# Substitutions in a minibinder against a cyanobacterial low-complexity protein

An arginine stood among the loops of the binding site, with both an acidic and a basic binder side chain close by. The target, a low-complexity protein from Cyanophyceae, also presented a hydrophobic patch and further arginines near its C-terminus. The starting design, a 63-residue minibinder, met this surface with two helices. All structures and binding effects here were computed, so experiments might show otherwise.

Target sequence: MKLTLLSVVMLTPIWFMASAHAYSPQDLEQLRQTRACPRCDLSDAPLNQLNLSGANLREANLIRANLSQSNLSRADLSGANLDVADLRGANLTSATLTGVNLRTANLENTNLTFAGFIAANLEGASFRGARMLITNFRGAKFRLTTMPNGVVTPDRRYW

Starting binder sequence: SNTPKDRALATLDALINAVYKKAEEVAQKIKEGPTEELEQEFEAFSAIYMALNIIDEAVKEIQ

The two are predicted to dock like this:
């Protein structure tokens, strides 16, 4: 028996996983250098503990991205897809999240002071421990959303 | 349209915006020199803002 079987196993799975679930390394570099990455592919990106204040992330793909403890104050995330993203402890003060997809995202212990979630999808999102002072939720969709006090809402309510 | 519902929504929008602007002014003062009184004032405006948005949503649901 030769090394042929081992060689086949080594080549196939790595390619498939990288193409399915990886961010664009070029887009990540662009974000780090310029803080401007509209429409970028940042899915699964390690963006934790970064200073992204004022960043332009309009319509970016941030599905499953790790943004925990990052500074996103005054960032523009309008139309971004943050499905299943980790935003725990992030600073979102004065951020614009108009039309954002935050379905099942984790926003626990975030600062949302002056943040705007106009028409956002918040289904299944958790805001446990979040600071919601002057936070705009006009037109946002709440369903199974965890509020700052830990209460889960069944559908859209007054907020 | 100029229905009573439309007039109420216009009034609520004006009040919500006025409260937001007042809260911005207090937040700027906090940046310049935070005090317990300013923090309490900011939280009071935030409570008013939330209440107005609750009423606004309720008015929108009137058939």

Each candidate was made from the best design so far and compared with it. All substitutions were in the binder.

## 1. A23R + E57D

A23R + E57D was predicted to bind worse, and the complex could not be modelled with confidence. In helix 1, A23 had rested against target F114 and I134, where a long, charged arginine probably fitted poorly. In helix 2, shortening E57 may have strained its salt bridge to target R156.

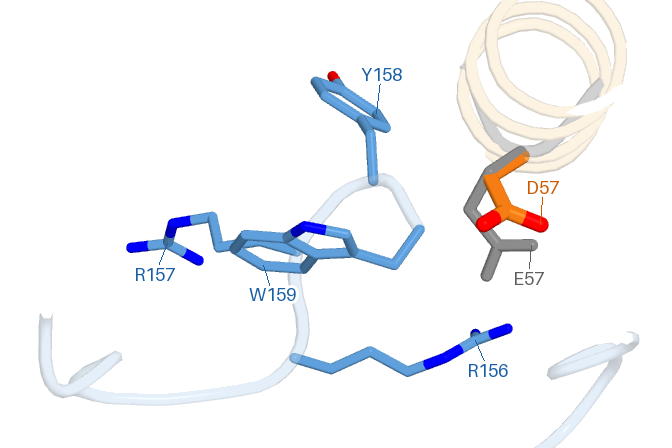
E57D laid onto the earlier pose near target R156 and Y158, with the old side chain gray, the new one orange and target residues blue. These views use one predicted model apiece and draw its polar contacts as dashes; a bond that most other predictions lack is treated as absent in the text.

## 2. N53Q

N53Q produced a large predicted gain. In helix 2, N53 had only grazed target R138 and W159, whereas glutamine hydrogen-bonded to the backbone of target T135, F137 and R138 and packed against R138. One extra methylene apparently brought the amide within reach of the loop. Binder I16 and Y49 also gained contacts with target R138 and T135, respectively. This candidate became the best design so far.

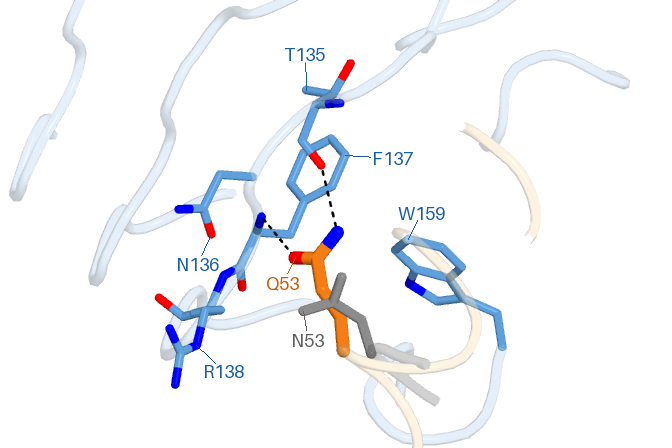
N53Q with target T135, F137, R138 and W159.

## 3. D13N + E24Q + Q53F + E61F

D13N + E24Q + Q53F + E61F scored far below the best design so far and gave no reliable pose. A phenylalanine side chain cannot form the hydrogen bonds that Q53 had made, and D13N removed a charge paired with target R138. E24 had touched target F114, while E61 had lacked a steady partner. The lost polar contacts were plausible causes, although no substitution was isolated.

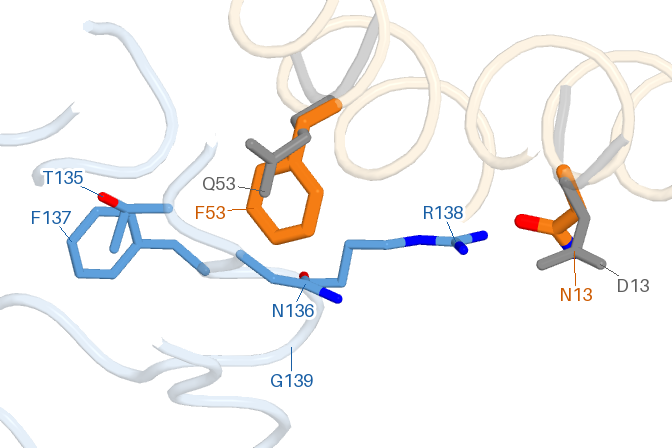
Q53F and D13N laid onto the earlier pose beside target T135 through G139.

## 4. F42V + D56H

With F42V + D56H, the modelled interaction got much weaker, and the binder's placement was uncertain. In helix 2, F42 had covered target T113, F114, L133 and I134, and D56 had formed a salt bridge with target R138. Valine probably spanned less of the patch, and a mostly neutral histidine would replace the acid poorly.

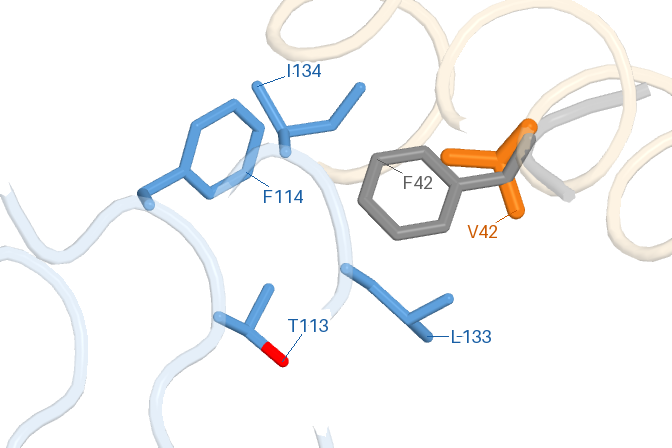
F42V superimposed on the earlier pose, with target T113, F114, L133 and I134.

## 5. A23L

A23L was predicted to diminish binding sharply, leaving no dependable model of the complex. Leucine suited the hydrophobic character of target F114 and I134, so size was the likelier problem. Alanine seemed to occupy a tight space where helix 1 approached the patch.

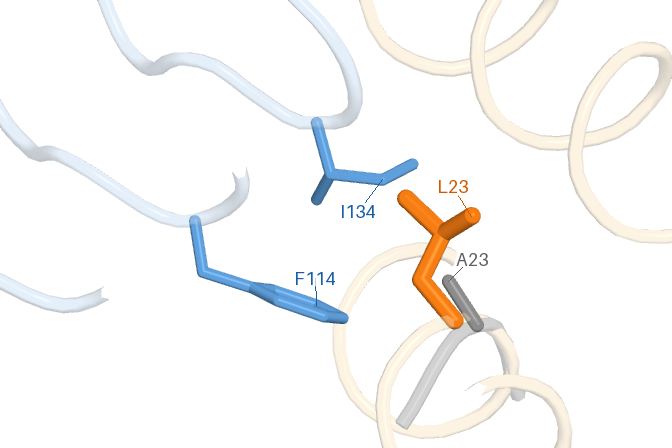
A23L laid onto the earlier pose beside target F114 and I134.

## 6. S46L

S46L brought a large predicted loss, with no convincing bound arrangement. In helix 2, serine had contacted target L133 and I134 and hydrogen-bonded to the I134 backbone. Leucine added bulk without a polar group, probably leaving that backbone site unpartnered.

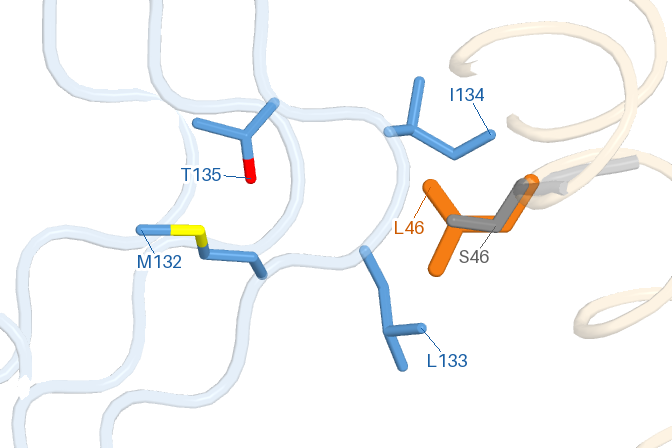
S46L superimposed on the earlier pose, with target M132 through T135.

## 7. E24R + F45L

E24R + F45L was predicted to bind better. R24 kept the contact with target F114 and added a hydrogen bond to target S94, plausibly through its longer reach and its donor groups. Position 45 in helix 2 only brushed target I134 with either side chain. The contacts pointed to R24, although the two effects were not separated. Both substitutions were carried forward alongside N53Q.

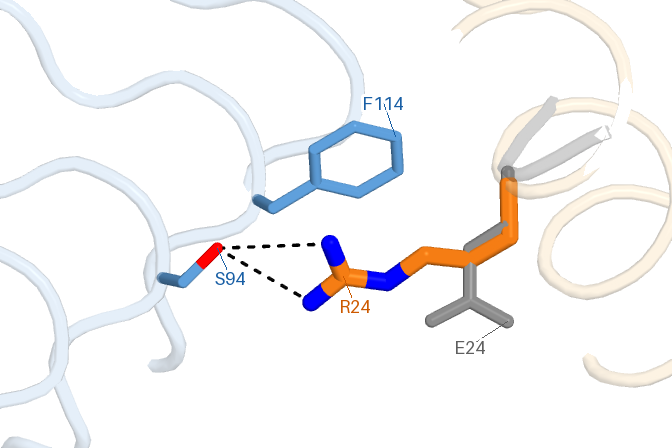
E24R with target S94 and F114.

## 8. I16Q + E61Y

I16Q + E61Y scored far below the best design so far. In helix 1, I16 had packed against target R138, which glutamine scarcely reached. E61, near the end of helix 2, had by now formed a salt bridge with target R157, and tyrosine kept only the packing. Target W159 also exchanged its contact with binder M50 for one with E57. Lost packing and lost charge pairing could both have contributed.

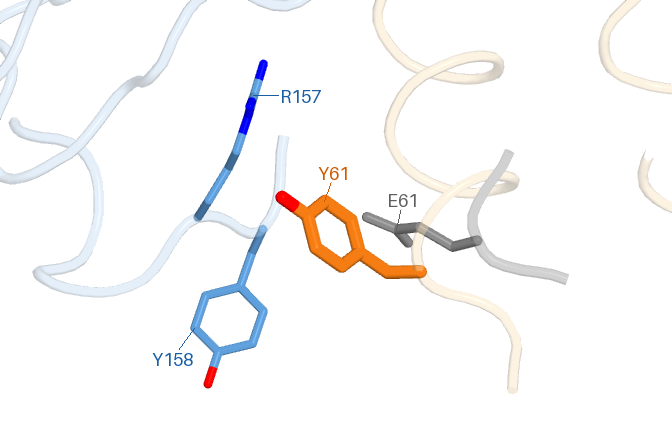
E61Y with target R157 and Y158.

## 9. Y49T

Y49T made the modelled interaction much weaker, and no trustworthy pose emerged. From helix 2, the tyrosine had lain across target I134, T135 and N136. The short, branched threonine presumably could not cover that stretch of loop.

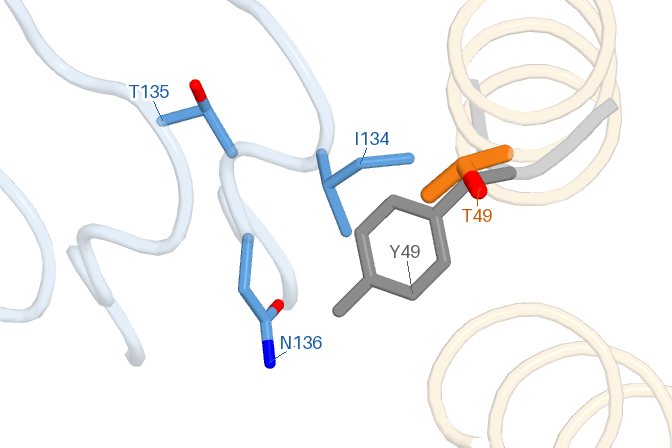
Y49T laid onto the earlier pose near target I134, T135 and N136.

## 10. Q53M + D56N

Q53M + D56N was predicted to bind far worse. Methionine packed against target N136 and R138 but made none of glutamine's hydrogen bonds to the backbone. N56 lost the salt bridge to target R138, and binder Y49 and M50 lost contact with target T135 and F137, respectively. Packing alone seemed a poor replacement for polar pairing at this loop.

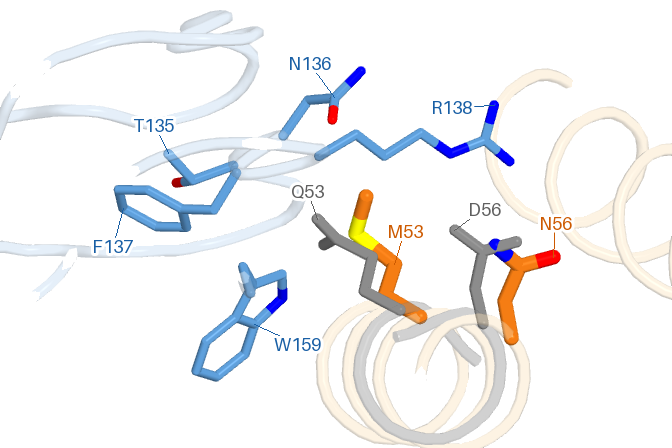
Q53M and D56N with target T135 through R138.

## 11. D13N + A58E

D13N + A58E left predicted binding about the same. In helix 1, N13 replaced the salt bridge to target R138 with a hydrogen bond, suggesting that a neutral partner could serve. Position 58 in helix 2 made no lasting target contact before or after. Neither substitution was retained from this candidate.

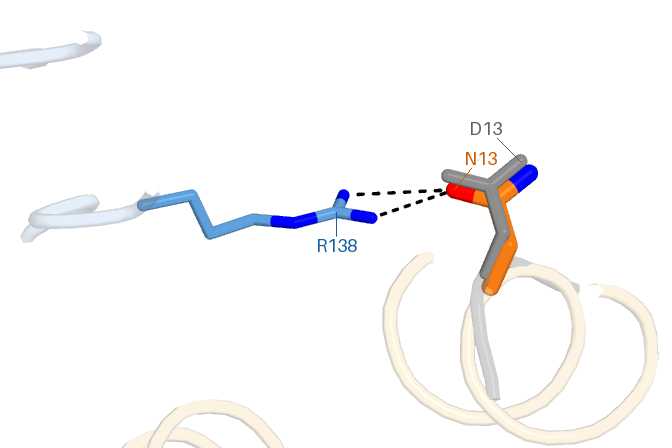
D13N with target R138.

## 12. Y20K + F42L

A large predicted loss followed Y20K + F42L. In helix 1, Y20 had packed against target F114 and I134, which lysine hardly touched. L42 kept target L133 but lost T113, F114 and I134. Removing both rings probably loosened the wider interface, since binder D13, R24 and Y49 also lost contacts. A new salt bridge between binder E39 and target R131 did not compensate.

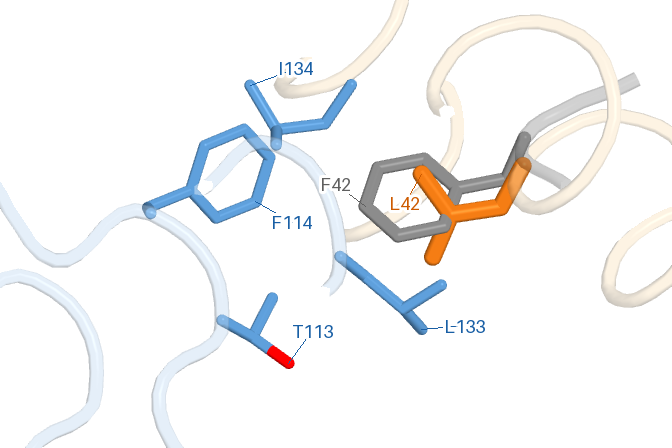
F42L with target T113, F114, L133 and I134.

## 13. A23M

A23M was predicted to diminish binding greatly, and the binder could not be placed reliably. Even a flexible side chain apparently failed to fit where alanine met target F114 and I134. Together with the leucine and arginine candidates, this suggested a size limit.

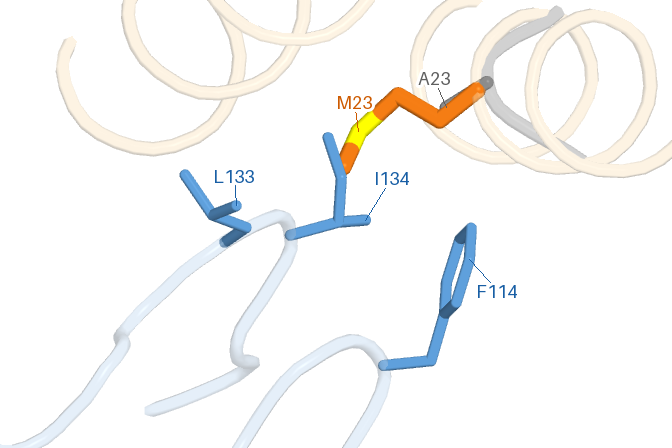
A23M superimposed on the earlier pose, with target F114, L133 and I134.

## 14. Y49Q + A58E

Y49Q + A58E scored far below the best design so far. Glutamine retained contact with target I134 but lost T135 and N136, while E58 gained a salt bridge to target R157. Given the outcomes of candidates 9 and 11, losing the aromatic ring was the likelier cause.

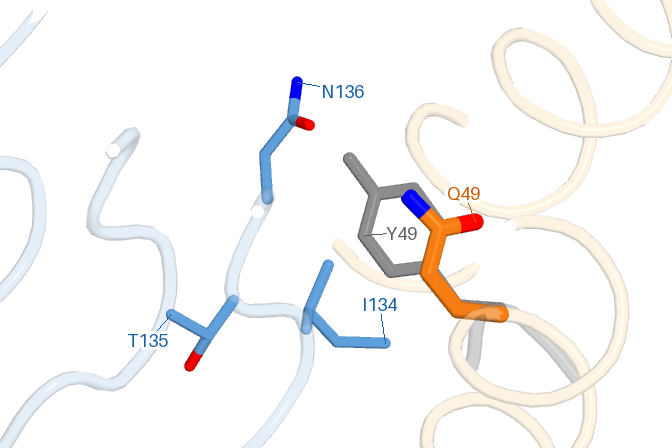
Y49Q with target I134, T135 and N136.

## 15. E57R

E57R left the modelled interaction essentially unchanged and was not kept. In the best design so far, E57 had no persistent target contact. Arginine hydrogen-bonded to the backbone of target A140 and touched target F142, while binder M50 lost contact with target W159. These changes may have offset one another.

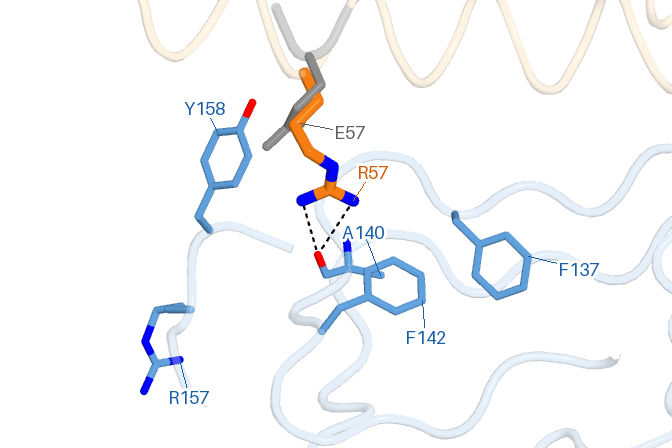
E57R with target A140, F142 and R157.

## 16. I16F + S46D + D56E + A58E

I16F + S46D + D56E + A58E was predicted to boost binding. F16 preserved the packing against target R138, and E56 preserved the salt bridge to it. D46 kept the hydrogen bond to the target I134 backbone, although it now packed only against L133. E58 added a salt bridge to target R157, and binder Y49 gained a hydrogen bond to target N136.

In exchange, binder F42 and M50 lost contact with target T113 and F137, respectively, and Q53 lost its hydrogen bond to the target R138 backbone. Better charge pairing may have helped, but no single substitution could be credited. All four were kept.

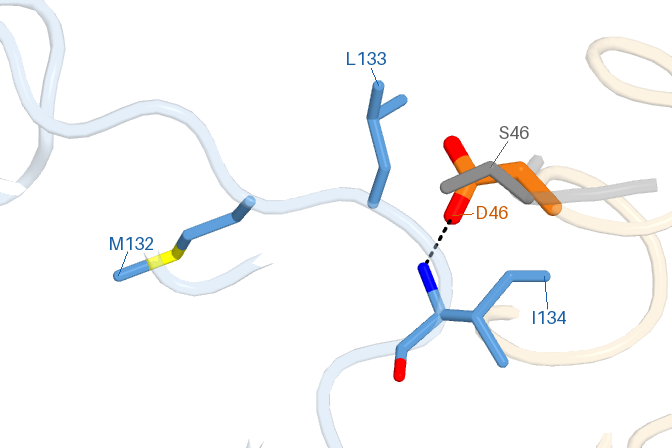
S46D with target M132, L133 and I134.

## What the predictions favored

Candidate 16 was the best design overall and was predicted to bind far better than the start, with a confidently modelled interface. It carried I16F + E24R + F45L + S46D + N53Q + D56E + A58E.

Final binder sequence: SNTPKDRALATLDALFNAVYKKAREVAQKIKEGPTEELEQEFEALDAIYMALQIIEEEVKEIQ

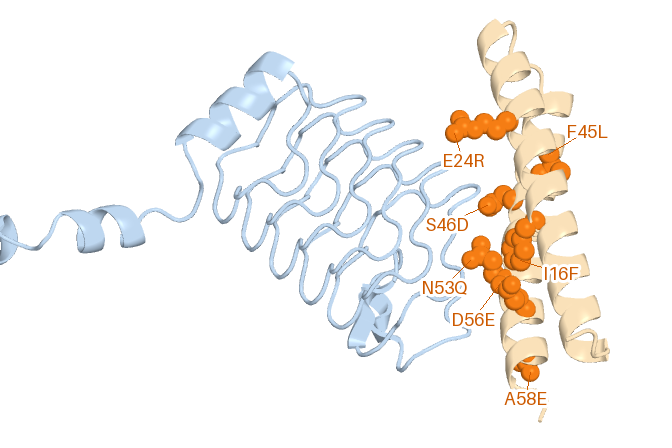
The final complex, with the target pale blue, the binder pale orange and side chains that differ from the start as orange spheres.

At the target's F114, L133 and I134 patch, the predictions favored aromatic binder residues, Y20 and F42, beside a small A23. Along the adjoining loop, they favored tyrosine at binder position 49, a short hydrogen-bonding side chain at 46 and glutamine at 53 to reach the backbone.

Target R138 was best matched by a hydrophobic residue at binder position 16, an acid at 56 and a polar partner at 13. Binder glutamates 57, 58 and 61 complemented target R156 and R157, although position 57 tolerated charge reversal. Binder R24 extended the interface to target S94.

The predictions argued against enlarging position 23, removing the interface's aromatic rings, or placing nonpolar side chains at 46 and 53, where the target offered backbone hydrogen bonds.